# A helical minibinder against a DUF3224 domain

The target is a DUF3224 domain-containing protein from Verrucomicrobiota: MNIDLSNPDGQGIFAITAIQHKGQVMTAHMEGKVEGYGLVRLTHDYEHISNVGHDGRSGGTVSGTAEAILDNGGVVSTPHMGTFTRDGGKMTVYFTDYVTNGDFNFVRFEVDLISKSSNVSFWSLK

The starting design is a 93-residue minibinder: SELAKKKKNFLMELEKIGKLAEALEKLEESDEVRDIKNAVRIMLKQRAKAAIEAGAVPNPKKLSELAEEIMSTPDDEFDPAEATQAVKDIIAQ

Predicted starting complex, target first:
């Protein structure tokens, strides 16, 4: 099966609530609502490695953990690792989620560091 | 020991990279997907370098040679899942 990235299975919007820098690592805290997962809070560490896109864009490795508080009050979580590219104040981030409820998702973030927001799209891989 | 902890952490990271690589097999090919595959290649090189520097690799020469092979593999021959597993196997042994 070939999944088409133009048709996500769900979407959401995050606000970036804090950013810290330490060396080559930027840590971002985000929270927001995501379709099917309710309120999500996450931390991402972005470690810079240069030239990760074929066009020479800056980028690197993302690692982090997200936690969702479901509408029924249950809690699920997903540690993850992936890649990002950066063009000025914008980042595109890719990772997979193995959620504690058994969901397996491919995830894309479109991060805007100036407006302090992220759009998330995900595709179910089950 | 501290060395065993570092090795375990690198293997856990590579497991997560492996899941991203498996996901890429399910995506329709595109410039976007090719960029993600190239980012995986670069990430594997950097994780290999970090593991060597940490002293967490039984055979650092073999891992360095694999990293060079990964970076020189043509795009149409590069398999991110196979490459990730090969890095894991060397670090684990």

The site is a face of β-strands that includes the target's M81, T83, Y94, T96, Y98, F104 and F106, bordered by its N-terminus and by a loop running from N51 to R57. The binder covers it with helices 1 and 2 and the loop between them.

All structures and binding effects here are computed, and none is measured. Each step mutates the best design so far, called the template, and is compared with it.

## Helix 2 and the target's N51–R57 loop

The first step is N38F, in helix 2. Should it be adopted, the target is predicted to be held more tightly. The asparagine only grazes the target's V52, G53 and H54, whereas the phenylalanine rests against V52, G53 and T83. A broad, nonpolar ring probably covers this patch better than a small amide can. N38F joins the template.

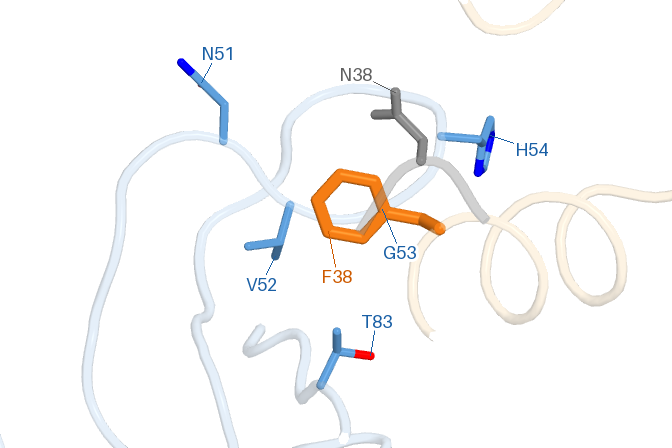
N38F beside the target's V52, G53, H54 and T83, with the old side chain gray, the new one orange and target residues blue. Here and below, any dashes link polar atoms that lie close in one sampled model; the discussion ignores those that don't recur across predictions.

With K26Q/D35S, the modelled association seems to deteriorate. In helix 1, Q26 gives up the lysine's hydrogen bond to the backbone of the target's M1. In helix 2, S35 still hydrogen-bonds to the target's H54 and R57, but a neutral hydroxyl cannot replace the aspartate's salt bridge to R57. Either loss could be responsible.

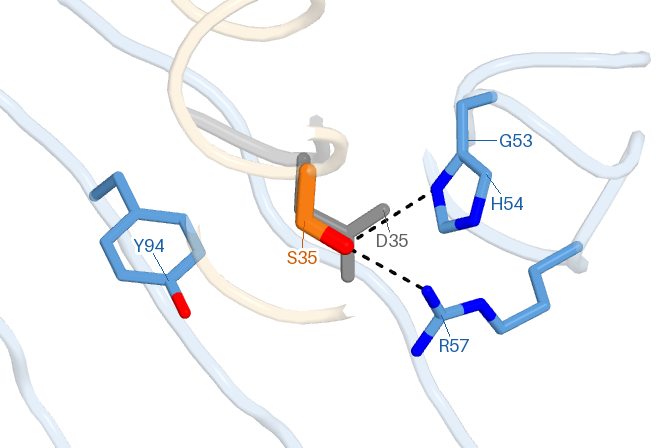
D35S near the target's H54, R57 and Y94.

If K16A/F38H were made, predicted binding would probably be badly compromised. The binder settles in a different position, and residue 16, in helix 1, trades the target's F104 for M81. H38 keeps the contact with the target's G53 but loses V52 and T83. The smaller, more polar ring may suit that patch poorly, though this pair cannot separate the two effects.

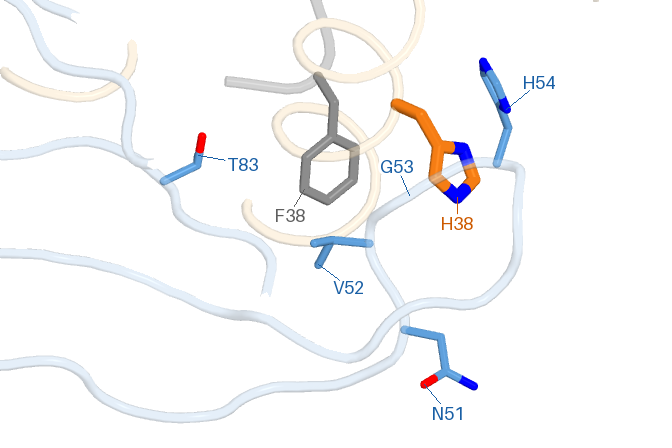
F38H with the target's V52, G53 and T83.

One would expect the E32W variant to bind much more weakly than the template. The binder's glutamate, early in helix 2, lies against the target's L5 and Y94, hydrogen-bonds to Y94 and forms a salt bridge with R108. Tryptophan keeps the nonpolar contacts but makes neither polar one, which suggests that the carboxylate is what matters here.

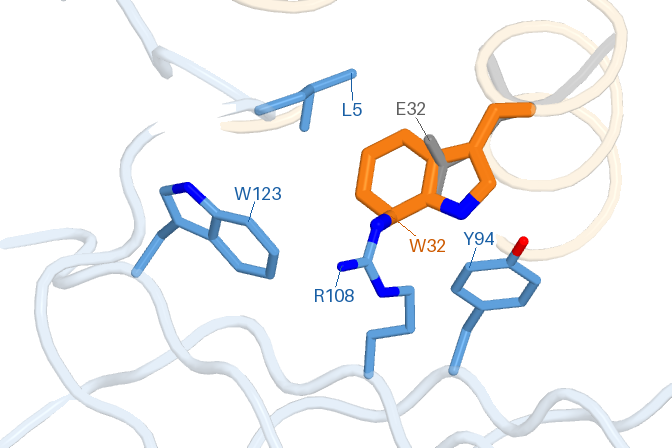
E32W among the target's L5, Y94 and R108.

For K26L/F38N, the computed call on binding is unfavorable. The binder shifts, and L26 exchanges the hydrogen bond to the target's M1 for a backbone bond with I3 and contact with L125. The restored N38 finds no lasting partner. That agrees with the first step, although K26L may share the cost.

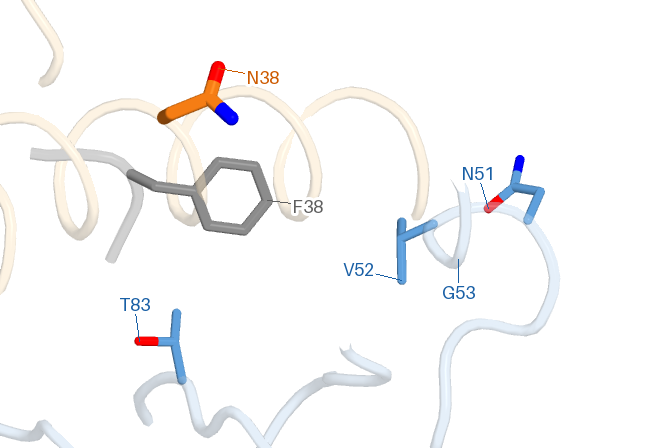
F38N beside the target's V52, G53 and T83.

Should D35W/F38M be adopted, the modelled hold on the target becomes far weaker. W35 spreads over the target's V52, G53, R57, T85 and Y94, but sacrifices the hydrogen bonds to H54 and the salt bridge to R57. M38 leaves the phenylalanine's patch for the target's H54. Broad contact from a large side chain does not appear to make up for what the pair removes.

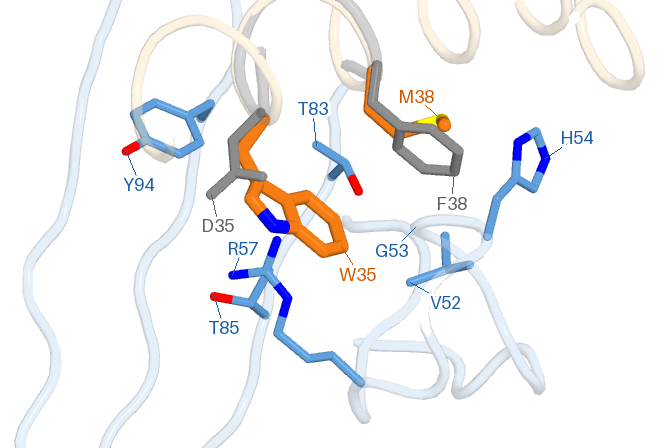
D35W/F38M with the target's V52, G53, H54, R57, T83 and Y94.

## The strand face and the target's N-terminus

With I17W, in helix 1, predicted association seems to weaken. The isoleucine just brushes the target's F104, while the tryptophan reaches T96. Elsewhere, the binder's L20, F38 and I42 lose contact with the target's L125, T83 and T61, respectively. The bulky ring may disturb how both helices sit.

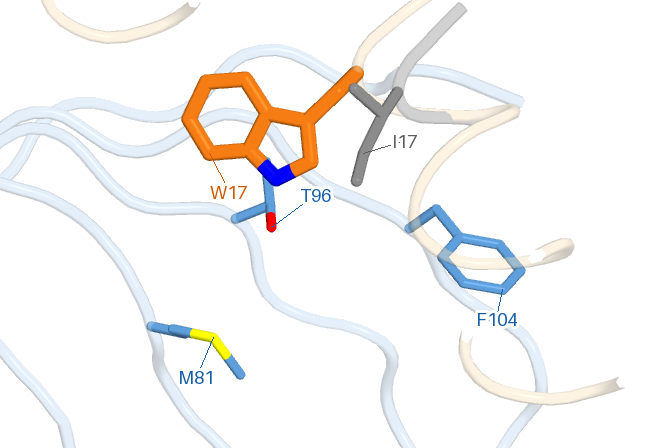
I17W near the target's M81, T96 and F104.

If I36A were made, binding would be expected to suffer greatly. This helix 2 isoleucine nestles among the target's L5, Y94 and F106, and alanine scarcely reaches the two rings. The binder's E32 also loses its contact and hydrogen bond with the target's Y94. Shortening the side chain probably leaves a hydrophobic hollow unfilled and unsettles a neighbor as well.

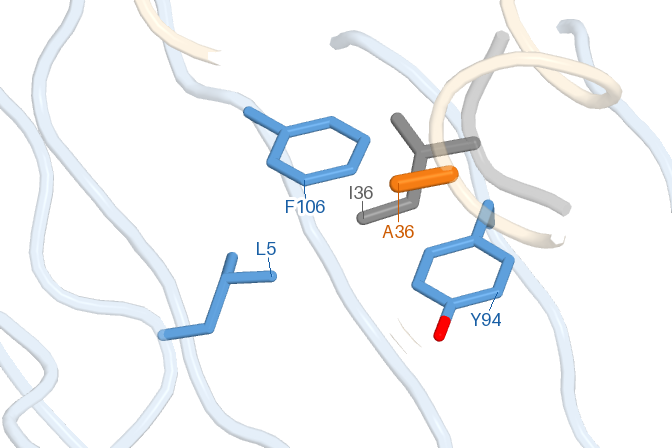
I36A against the target's L5, Y94 and F106.

One would expect K26L/L27M to bind far less tightly than the template. L26 leaves the target's M1 for I3, and M27, in the connecting loop, adds the target's I3 and F106 to the existing contact with L5. However, the binder moves, and its M12, K16 and L20 lose the target's Y98, F104 and L125. The local gains may come at the expense of helix 1.

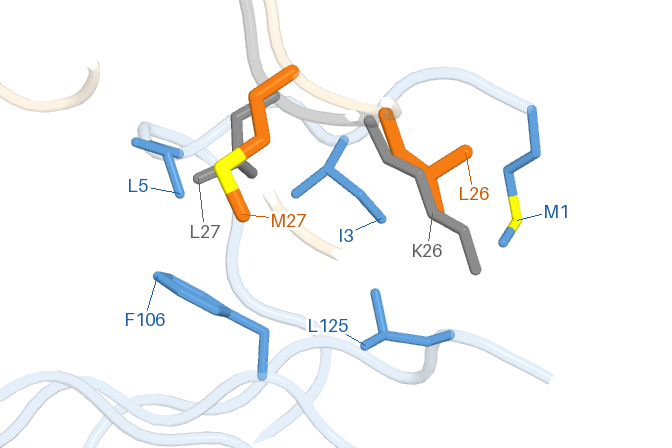
K26L/L27M with the target's M1, I3, L5 and F106, the old binder overlaid on the new pose.

R34G, in helix 2, is predicted to be roughly neutral for binding. The arginine leans on the target's H54, which glycine hardly reaches. That contact seems to contribute little, but removing it brings no clear benefit, so the template keeps R34.

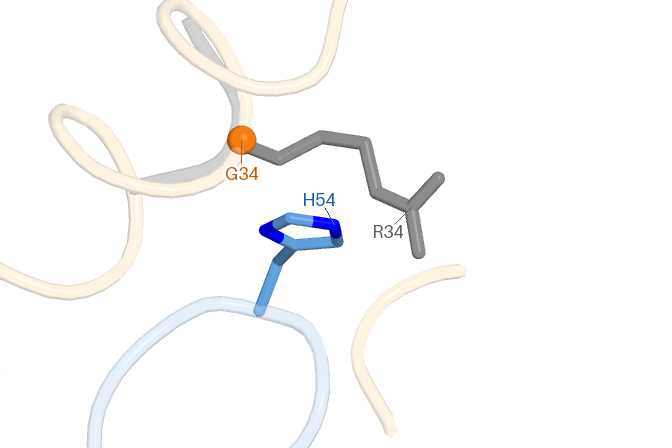
R34G next to the target's H54.

Should L27F/A39V be adopted, the target is expected to be held more weakly. Beyond the target's L5, F27 reaches I3, F106, W123 and L125, while V39 in helix 2 adds the target's V52 to T83. Again the binder is displaced, and helix 1 loses the same contacts as with K26L/L27M. The extra bulk may be hard to accommodate, though neither mutation is tested alone.

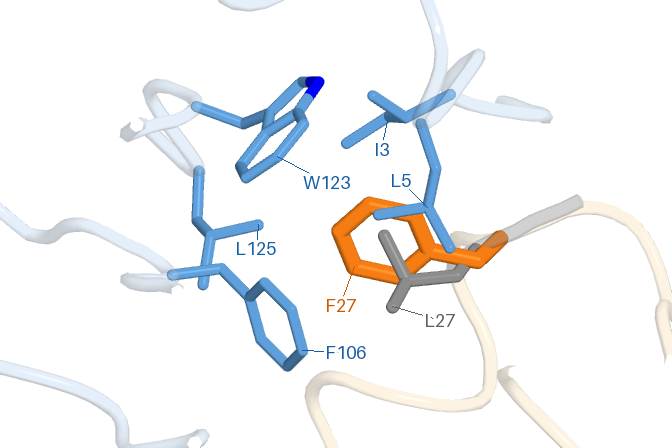
L27F among the target's I3, L5, F106, W123 and L125, the old binder overlaid on the new pose.

## Helix 2 around the target's H54

With F38D, the computed association appears to deteriorate. Aspartate abandons the target's V52, G53 and T83, retaining only a glancing contact with H54, and the binder changes position. This single mutation supports the inference that the patch prefers a large ring to a short, polar side chain.

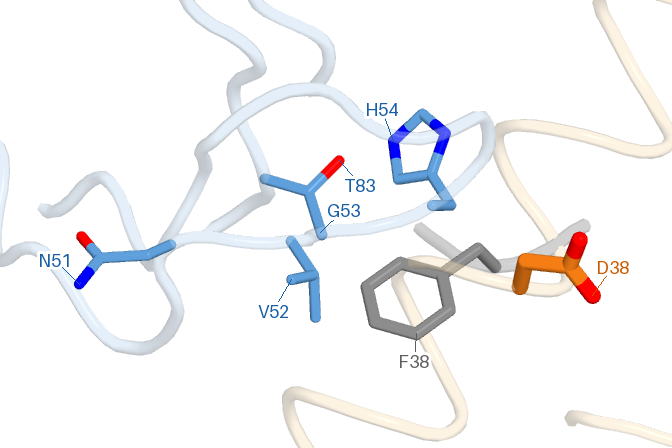
F38D beside the target's V52, G53, H54 and T83.

If D31E/G55K were made, modelled binding would probably be compromised. In helix 2, D31 touches and hydrogen-bonds to the target's H54, whereas the longer glutamate only skims it. Binder position 55, in a loop, makes no stable contact with the target as either residue. The lost bond is one possible cause, but replacing a loop glycine could also affect the binder's own shape.

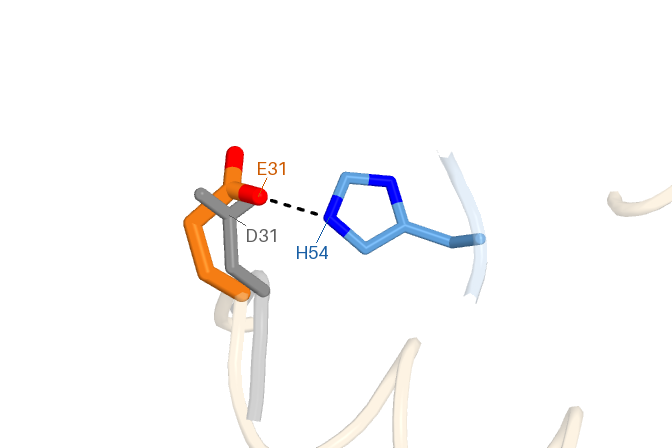
D31E next to the target's H54.

One would expect D35Q/R47Y to bind more weakly than the template. Q35 lies against the target's H54 and Y94, without the aspartate's hydrogen bonds or its salt bridge to R57, although the binder's D31 now pairs with that arginine. Farther along helix 2, Y47 touches the target's M81 just as R47 does. Position 35 shows the clearer change, but the tyrosine may also contribute.

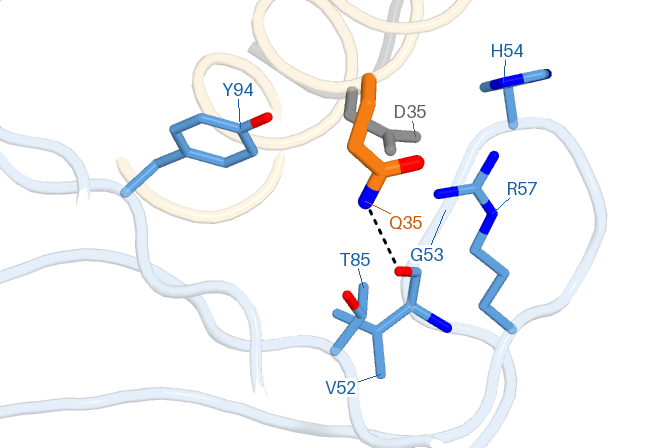
D35Q with the target's H54, R57 and Y94.

## Helix 1 across the target's T96, F104 and F106

For E13Q/K16A, the predicted effect on binding is favorable. Residue 13 makes only light contacts as either glutamate or glutamine. A16 keeps the lysine's contact with the target's F104, and the binder's M12, E15 and K19 now meet that ring too. Trimming the lysine and removing two charges may let helix 1 close around it, outweighing a few lost helix 2 contacts.

K16A also appears in the much poorer K16A/F38H variant, which casts suspicion on H38 there. Still, neither E13Q nor K16A can be credited alone, and both enter the template.

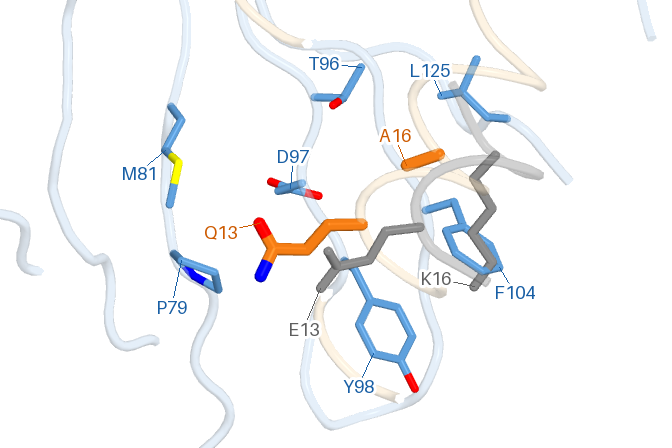
E13Q/K16A with the target's P79, M81, T96, Y98 and F104.

Should L20K be adopted, the predicted grip on the target loosens greatly. The leucine sits on the target's T96 and F106, while lysine keeps F106 and swaps T96 for L5. The binder's E15, A16 and K19 all lose the target's F104. A charge is probably costly on this largely nonpolar surface, and the disturbance seems to spread along the helix.

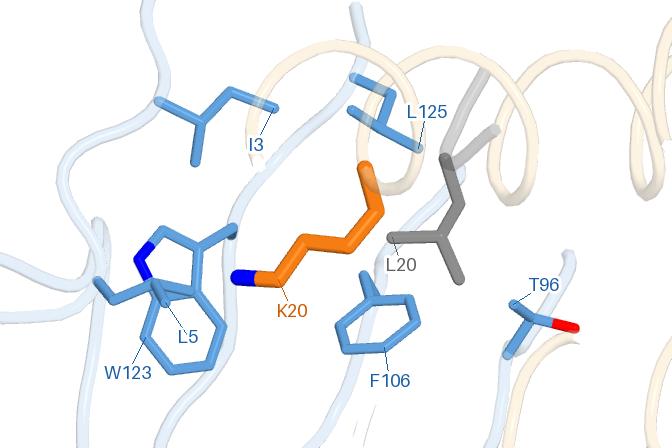
L20K among the target's L5, T96 and F106.

## The sides of helix 2

With V33I, the modelled association seems to hold about steady. The added carbon turns a faint contact with the target's L5 into a firmer one, but the binder's L27 loses that same leucine, and its M43 loses the target's Y94. These changes may cancel, and V33 stays.

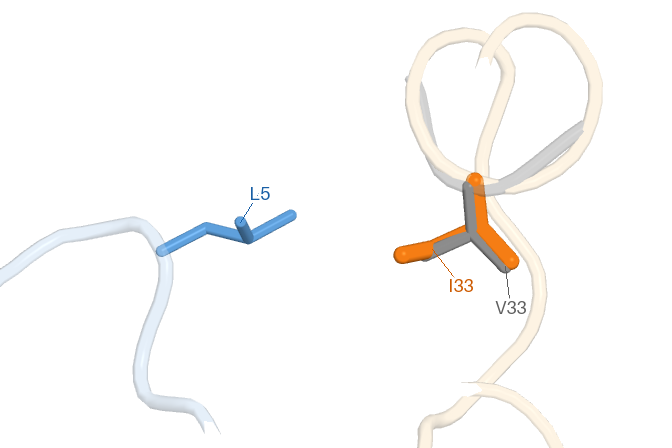
V33I beside the target's L5.

If F38W were made, predicted binding would probably be little changed. Tryptophan covers the target's V52 and G53 as phenylalanine does and adds a hydrogen bond to the G53 backbone, while the binder's M43 loses the target's Y94. Either large aromatic appears to serve, and the template keeps F38.

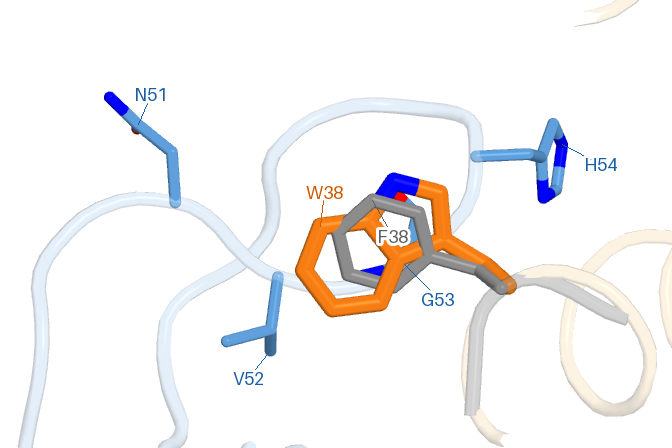
F38W with the target's V52, G53 and H54.

## The whole interface

The best design carries E13Q/K16A/N38F. It is predicted to bind far better than the starting design, and its interface is modelled with confidence.

Its sequence is: SELAKKKKNFLMQLEAIGKLAEALEKLEESDEVRDIKFAVRIMLKQRAKAAIEAGAVPNPKKLSELAEEIMSTPDDEFDPAEATQAVKDIIAQ

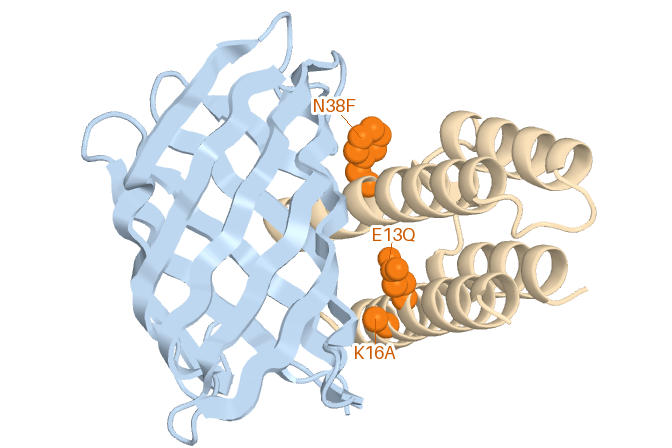
The final complex, with the target pale blue, the binder pale orange and the side chains that differ from the start as orange spheres.

The predictions favor a nonpolar center, with binder L20 on the target's T96 and F106, and binder I36 among the target's L5, Y94 and F106. They also favor a large aromatic, phenylalanine or tryptophan, at binder position 38 over the target's V52 and G53. On helix 1, they prefer neutral Q13 together with small A16, a pairing that accompanies fuller coverage of the target's F104.

Beside that center, the predictions favor acidic side chains. Binder E32 engages the target's Y94 and R108, and binder D35 engages the target's H54 and R57. The case for D35 is less direct, because it is only ever mutated alongside another residue. The same caution applies to keeping the binder's K26, L27 and D31, while its positions 33 and 34 tolerate the substitutions tried.

The changes to avoid, by these predictions, are a positive charge at binder position 20, a shortened side chain at 36, a small polar residue at 38, and tryptophan at 17 or 32. Added bulk is worth having only where it leaves the existing polar bonds and the seating of the helices intact.